Editing a nanobody against a DUF2577 family protein

A protein surface that mixes greasy side chains with charged and polar ones is an awkward thing to bind. Covering the greasy parts releases water, which helps, but covering a polar group costs energy unless the binder supplies a new partner for it. That is the problem posed by this site on a DUF2577 family protein from Cellulosilyticum, and the binder here is a nanobody of 117 residues.

The target sequence, which may be one domain of the protein: MINNPYNGILSIIKQQNNTSSPAVVIGKVISNNPLSVSIGELFLDREDLMVNENIKGFNQGDTLAMVPTSNKQKYIILCKVVNL

The starting nanobody: EVQLVESGGGLVQPGGSLRLSCAASGGTLGSSIVGWFRQAPGKEREFVAAIFPEVGSTAYADSVKGRFTISADNSKNTAYLQMNSLKPEDTAVYYCAKKGGSAVMDWGQGTLVTVSS

Structure prediction before any mutation:
């Protein structure tokens, strides 16, 4: 079979999205002013974050449920969470 | 491409002090978030401290608050971690890290700190 452009595009998409579904990730608030969050070994600051506008504030050590945008250049803070 | 080189690690007795340095080359530390992480044997790498140059603030893990101080000297393109009142639990490889682009970190190769009598 001579070159099929759809297979090339699919290969690129699979490499860029090496997960089968979006995953909720867990962030930790490392600073509340300025807001900064770590996800494992990544530092995220205000330019990387979008916040559920109903969250009224953050404290250092808060645990957050987050999802990345499709291009993974931003992370959306969905809510604060706690372990029971 | 920014390269980070840590220095200042070594063997120290409990209660002692060390100052770690993180020199940047091939780019500037600039206004980017700079921080320190550490990895003890058999554990995952954990956050230690960060400095936020845009607003001039700092943040620390609870386990090091009051004992460690992060700072930066832009004229020397270097960040520092002053570690006082060291404990055996502080034994780890310490890594300097700089926020690069979106969801990207630049890492040093690490410097070993051993706190032992």
């Amino acid at each position: 079979m001579i070159n099929n452009p759809y297979n090339g595009i699919l290969s690129i998409i699979k490499q860029q999205n090496n997960t089968s579904s979006p995953a909720v990730v867990i962030g930790k608030v490392i600073s509340n002013n300025p807001l900064s969050v770590s996800i494992g070994e990544l530092f995220l600051d205000r330019e990387d974050l979008m916040v559920n506008e109903n969250i009224k504030g953050f404290n250092q050590g808060d645990t957050l449920a987050m999802v990345p945008t499709s291009n993974k250049q931003k992370y959306i803070i969905l809510c604060k969470v706690v372990n029971l | 491409e920014v390269q980070l080189v840590e220095s200042g690690g070594g063997l120290v007795q409990p209660g002692g002090s060390l100052r770690l340095s993180c020199a940047a080359s091939g780019g500037t530390l600039g206004s980017s978030i700079v921080g320190w992480f550490r990895q003890a044997p058999g554990k995952e790498r954990e956050f230690v401290a960060a400095i936020f140059p845009e607003v001039g603030s700092t943040a620390y893990a609870d386990s090091v608050k009051g004992r460690f101080t992060i700072s930066a000297d832009n004229s020397k393109n270097t960040a520092y971690l002053q570690m006082n009142s060291l404990k055996p639990e502080d034994t780890a490889v310490y890594y300097c890290a700089k926020k690069g682009g979106s969801a990207v970190m630049d890492w040093g190769q690490g410097t070993l700190v051993t706190v032992s009598s």

Every structure and every effect on binding below is a computed estimate, and none has been measured. Residues are numbered sequentially along each chain, without an antibody numbering scheme. Each mutant is compared with the baseline, the best design so far. At first that is the starting nanobody, which the prediction cannot place on the target with confidence.

What happens when one positive side chain replaces another in the binder's CDR3 loop? The edit is K99R, and without a reliable pose the lysine has no contacts to report. The mutant ranks worse and is dropped. Its placement is just as uncertain, so no contact explains the result, but keeping the charge is evidently not enough.

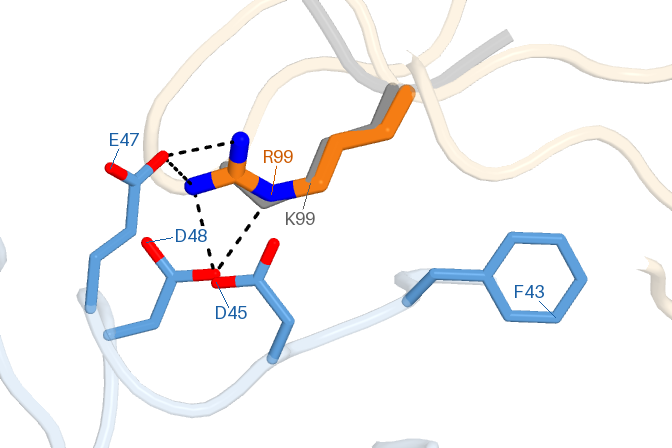
K99R near target F43, D45, E47 and D48, with the old side chain in gray, the new one in orange and target residues in blue. Only one of the repeated predictions is pictured each time, with dashes for its possible hydrogen bonds; the text goes by what most predictions agree on, which may be fewer bonds.

How does a larger hydrophobic residue fare in CDR2? A50I replaces an alanine whose partners are likewise unknown. The ranking hardly moves, and alanine stays. The isoleucine does settle against target I30 and F43, a sensible match of greasy surfaces, though it brings no predicted advantage.

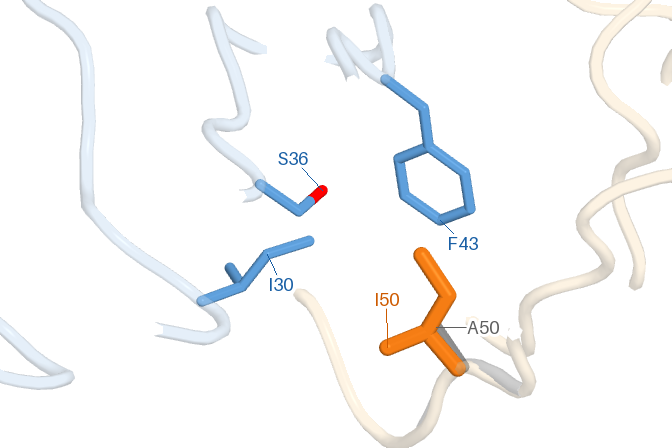
A50I with target I30, S36 and F43.

What do two aromatic rings do together? G35W in CDR1 and K99Y in CDR3 both replace residues with no dependable contacts yet. This is a poorer predicted binder, and neither edit is kept. The pose remains unresolved, and this mutant cannot tell us how the blame divides.

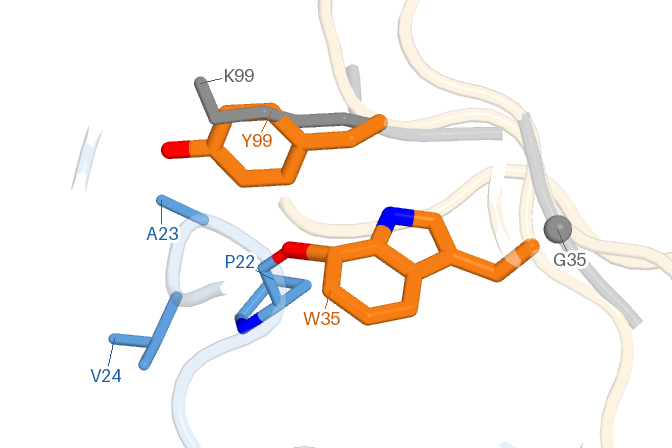
G35W and K99Y near target P22, A23 and V24, with the old binder laid onto the new pose.

What about a longer side chain further along CDR3? A103L swaps another alanine of unknown contacts for leucine. The mutant ranks better and becomes the baseline. The prediction now places the nanobody, with its L103 lying against target L42, D48, Q73 and Y75. Leucine probably reaches surfaces that a methyl group cannot, such as the tyrosine ring and the carbon stems of the polar side chains, giving the loop an anchor.

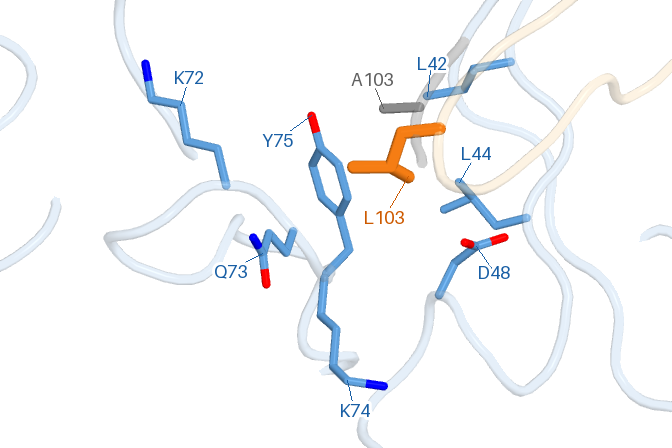
A103L among target L42, L44, D48, Q73 and Y75.

How does a ring at binder position 35 do on its own? G35F replaces a glycine that only grazes target F43. It ranks worse, so glycine remains. The confident pose disappears too. A likely reading is that the target's phenylalanine needs the space left by the missing side chain, which would also fit the earlier mutant containing G35W.

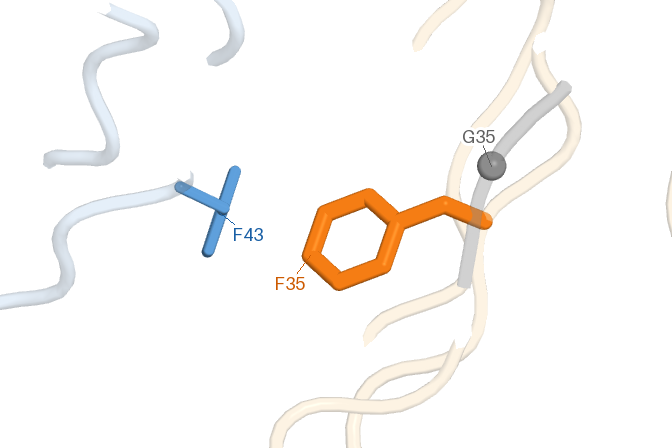
G35F beside target F43.

Does a negative charge in CDR2 matter? G56D changes a glycine that has no consistent contact with the target. The result is a better predicted binder, and D56 joins the baseline. The aspartate finds no steady partner either, but its neighbor S57 gains a hydrogen bond to the backbone of target I30, while binder L103 loses touch with target L42. The benefit may be indirect, with a less flexible residue helping to set the loop's shape.

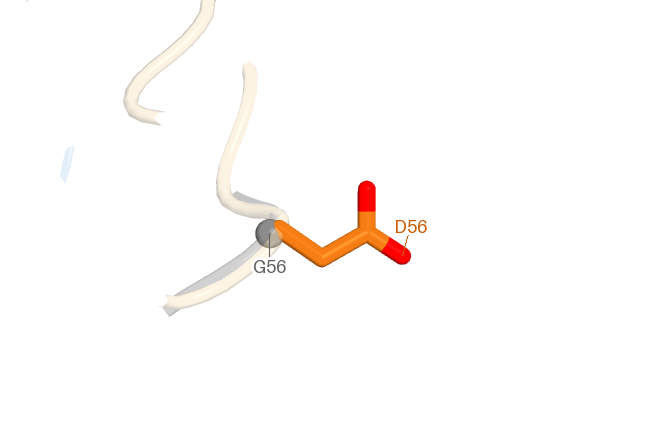
G56D with the old binder laid onto the new pose and no target residue near enough to draw.

What if position 103 carries a charge? L103D replaces the leucine that now rests on target D48, Q73 and Y75. The mutant ranks far worse and is discarded. The pose shifts, and the aspartate only brushes target L42, K72 and Y75. It has leucine's branched shape but is costly to remove from water, and it is probably repelled by target D48 as well.

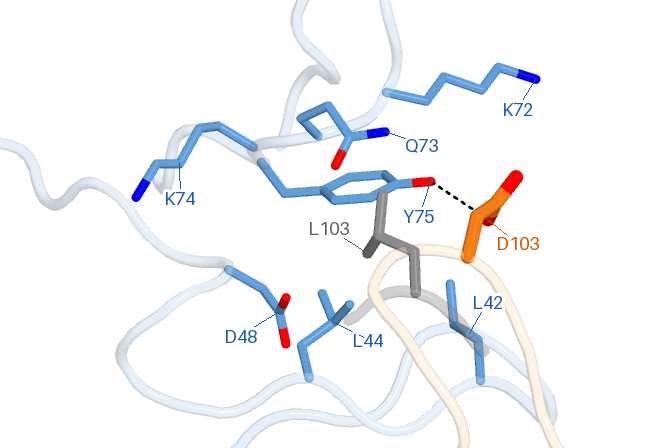
L103D among target L42, D48, K72, Q73 and Y75.

How does a broader ring do in CDR2? F52W enlarges a phenylalanine that sits against target P34. The two designs rank about level, and the baseline stands. Tryptophan keeps the proline contact and extends to target S36 and D45. Covering those polar residues may cost about as much as the extra surface earns.

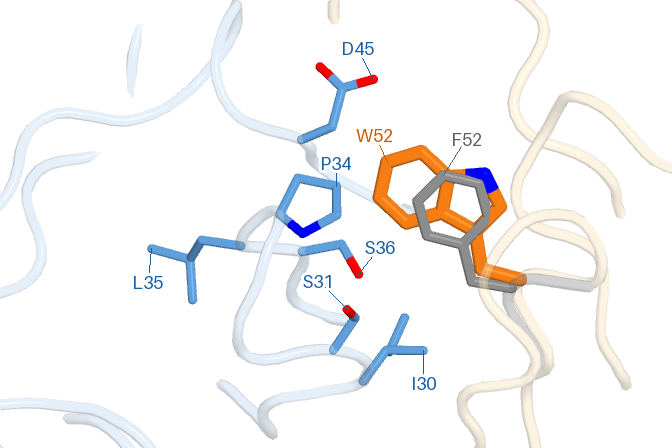
F52W with target S31, P34, S36 and D45.

Does the shape of a hydrophobic side chain count in CDR1? I33M trades a branched isoleucine, which touches target S36 and F43, for a flexible methionine. Predicted binding is far poorer, and the edit is not kept. Methionine holds on to F43 but loses S36, and the changes spread. Binder F37 leaves target E41, A50 leaves target I30, and S57 loses its bond to that residue's backbone. New contacts from binder F47, F52 and Y60, to target I30, S36 and Q60 respectively, do not compensate. The stiffer isoleucine seems to keep the surrounding interface in register.

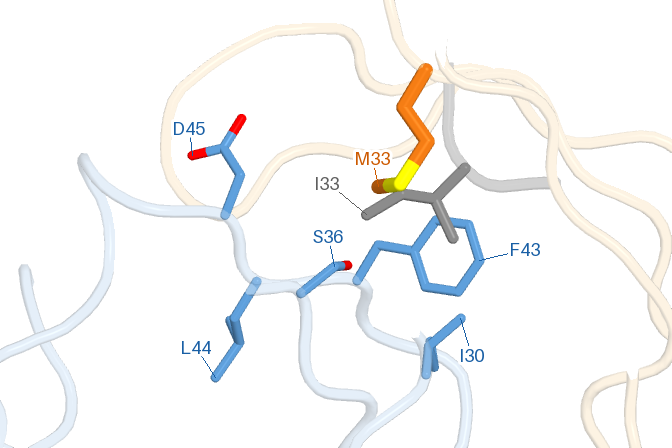
I33M with target I30, S36 and F43.

What does a positive charge do in CDR1? G30R replaces a binder glycine with no lasting target contact. This mutant ranks better, and the arginine is carried forward. It makes no lasting contact either, so the interface offers no direct explanation. An effect on loop shape or a long-range attraction is possible, but either is a guess.

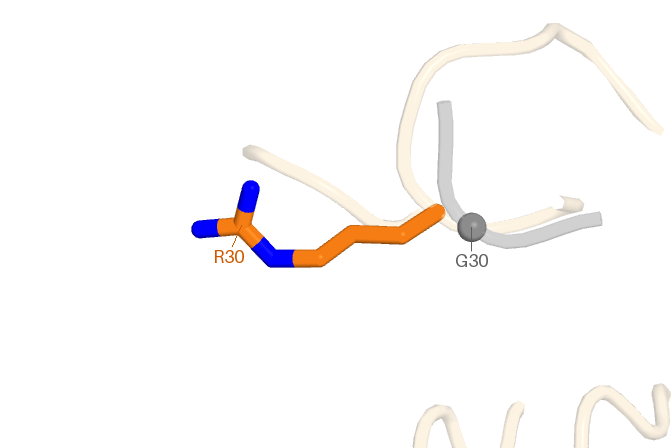
G30R, with no target residue close enough to be drawn.

How does a small, neutral polar residue do at position 103? L103S removes a leucine that, in this baseline, lies against target D48, Q73 and Y75 and also hydrogen bonds to D48 through its backbone. The mutant ranks worse, so leucine stays. Serine bonds to the backbone of target K72 but gives up the leucine's contacts, and elsewhere binder D62 loses its salt bridge with target K28. With alanine, aspartate and serine all behind leucine, this spot appears to want hydrophobic bulk.

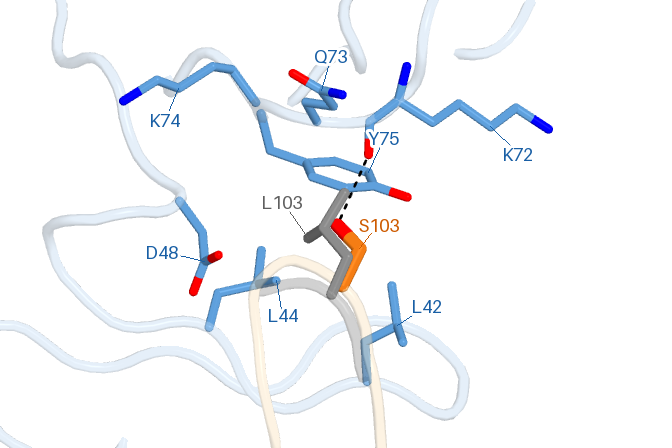
L103S among target D48, K72, Q73 and Y75.

What does K99Y do alone? In the current baseline, the binder's lysine runs along target F43, L44 and D45 and forms salt bridges with E47 and D48. The mutant is a far poorer predicted binder and is set aside. No reliable pose survives. Lysine plausibly does two jobs, covering surface with its carbon chain and meeting the acids with its charged tip, and tyrosine cannot do the second. Since arginine also fell short, albeit in the unplaced starting design, the slim shape may matter along with the charge.

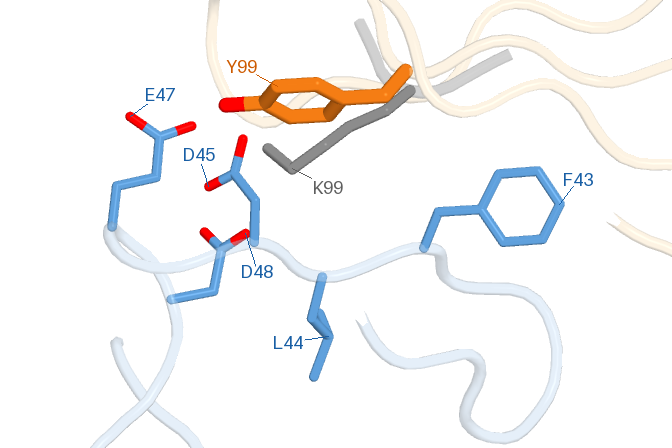
K99Y laid onto the earlier design's pose, near target F43, L44, D45, E47 and D48.

What if an isoleucine and a threonine in CDR2 trade places? I51T changes a residue that barely reaches target I30, and T58I changes one that hydrogen bonds to target Q60 through both backbone and side chain. The ranking is essentially unchanged, and neither edit is adopted. T51 still just skims I30, while I58 keeps only the backbone bond, which needs no particular side chain. Binder I33 gains contact with target I30, and S57 loses its bond there. The threonine's hydroxyl at 58 may be dispensable, though the two edits could be offsetting each other.

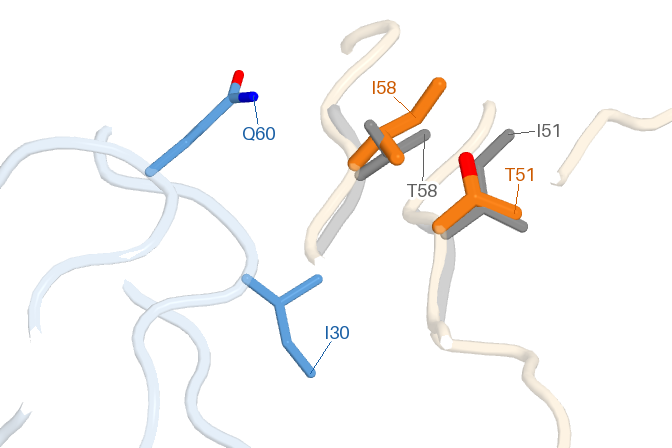
I51T and T58I with target I30 and Q60.

Does it matter whether binder position 57 is polar? S57V replaces the serine that bonds to the backbone of target I30 and nestles against S31. The mutant ranks worse, and serine is retained. Valine, with no hydroxyl, makes only glancing contact with target I30, S31 and Q60. Binder I33, F47 and A50 come away from target S36, S38 and I30 respectively, although F52 picks up S36. The previous mutant lost the same hydrogen bond at no net cost, so valine's poor fit and the loosened packing probably contribute.

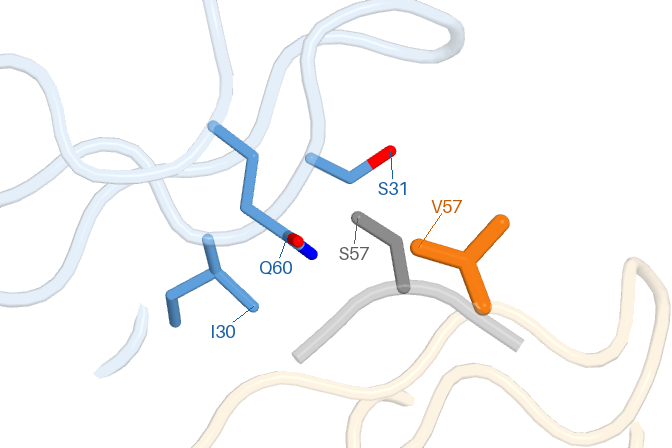
S57V with target I30, S31 and Q60.

How does an aromatic ring fare next to L103? S102F replaces a CDR3 serine whose side chain hydrogen bonds to target D48 and whose backbone bonds to E47. This one is a poorer predicted binder and goes no further. The backbone bond remains and the ring lies on target E47, D48 and Q73, but the bond to D48 is gone. The ring likely shields acidic groups from water while offering them no partner.

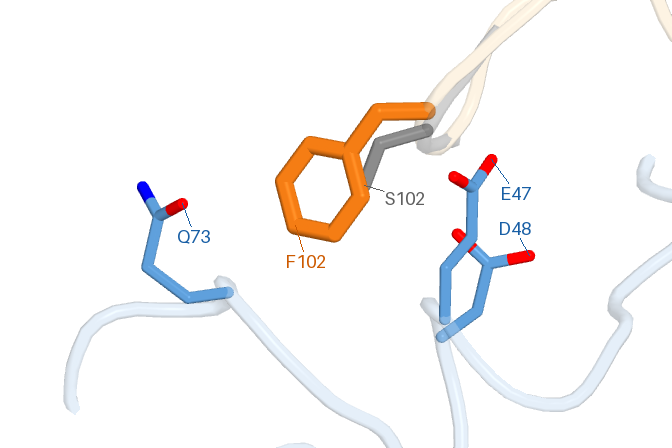
S102F with target E47, D48 and Q73.

What comes of changing CDR2 and CDR3 at once? F52N removes the ring that rests on target P34, and G100A adds a methyl group to a glycine with no regular target contact. The pair ranks better, and both edits enter the baseline. N52 gives up the proline contact and hydrogen bonds to target S31, while A100 still has no steady partner. Asparagine may suit this polar edge, or alanine may stiffen CDR3, but neither edit is tested alone, so the credit is unassigned.

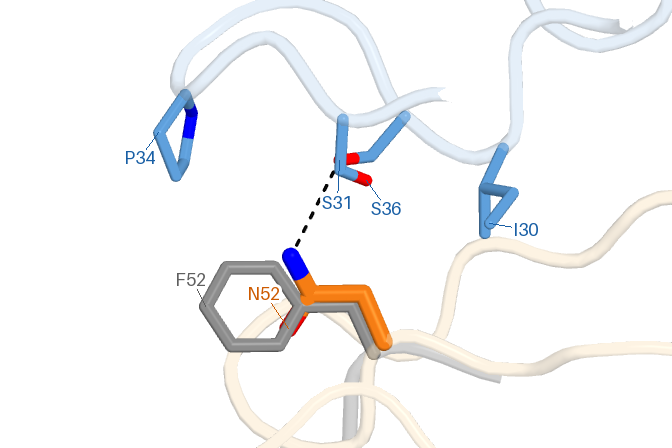
F52N with target I30, S31, P34 and S36.

What does a little more bulk do at the base of CDR3? A97V enlarges an alanine that lightly touches target F43. It ranks worse, and the baseline keeps alanine. Valine presses more fully on F43, and binder F37 gains contact with target G40. The added contacts do not explain the decline, though crowding around F43 would be consistent with the result for G35F.

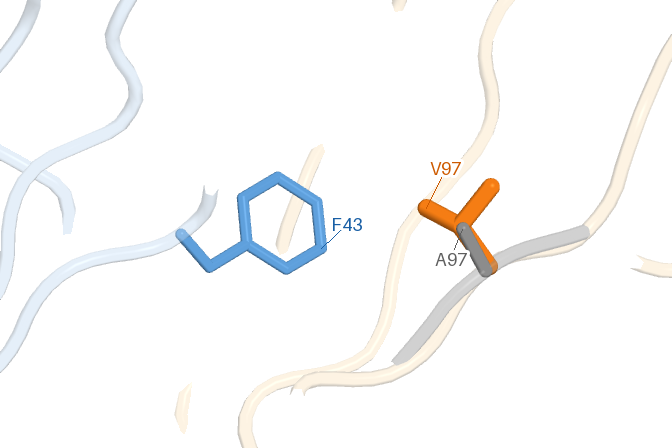
A97V beside target F43.

And what does a positive charge do at position 102? S102K replaces the same serine, with its side-chain bond to target D48 and backbone bond to E47. There is no real change in rank, so serine stays. Lysine keeps the backbone bond, adds hydrogen bonds to the backbones of target E47 and Q73, and lies along Q73. It also loses the bond to D48 and comes close to the like charge of target K74. These gains and losses may cancel, whereas phenylalanine had no new hydrogen bonds to offer.

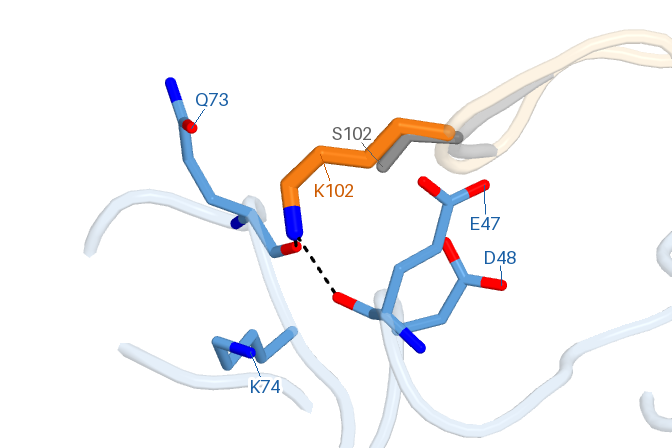
S102K with target E47, D48, Q73 and K74.

The best design overall carries G30R, F52N, G56D, G100A and A103L. It ranks far better than the start, although its predicted interface is only moderately confident.

Its sequence: EVQLVESGGGLVQPGGSLRLSCAASGGTLRSSIVGWFRQAPGKEREFVAAINPEVDSTAYADSVKGRFTISADNSKNTAYLQMNSLKPEDTAVYYCAKKAGSLVMDWGQGTLVTVSS

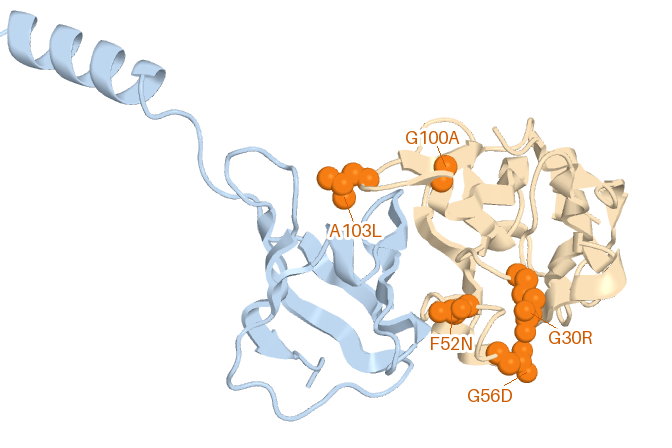
The whole final complex, with the target in pale blue, the binder in pale orange and side chains that differ from the start as orange spheres.

What does this target want from a binder? The predictions favor a close hydrophobic fit around target F43, supplied by binder I33, F37, F47, A50 and M105. Branched isoleucine is preferred to methionine at 33, and positions 35 and 97 do best left small. In CDR3 they favor lysine at 99 to meet target E47 and D48, a hydrogen-bonding side chain at 102, and a hydrophobic leucine at 103 against target Y75.

In CDR2 the modelled interface is more polar, with a small serine at 57, N52 bonding to target S31, and the backbone of 58 bonding to target Q60. Framework salt bridges from binder R45 to target E41 and from D62 to target K28 complete it, though neither binder residue is edited here. R30 and D56 are favored without touching the target steadily, for reasons that remain unclear.

The predictions argue against crowding target F43, replacing the lysine at 99, putting a ring at 102, or making position 103 small or acidic. Throughout, they reward a side chain that suits its surroundings more reliably than one that simply touches more of the target.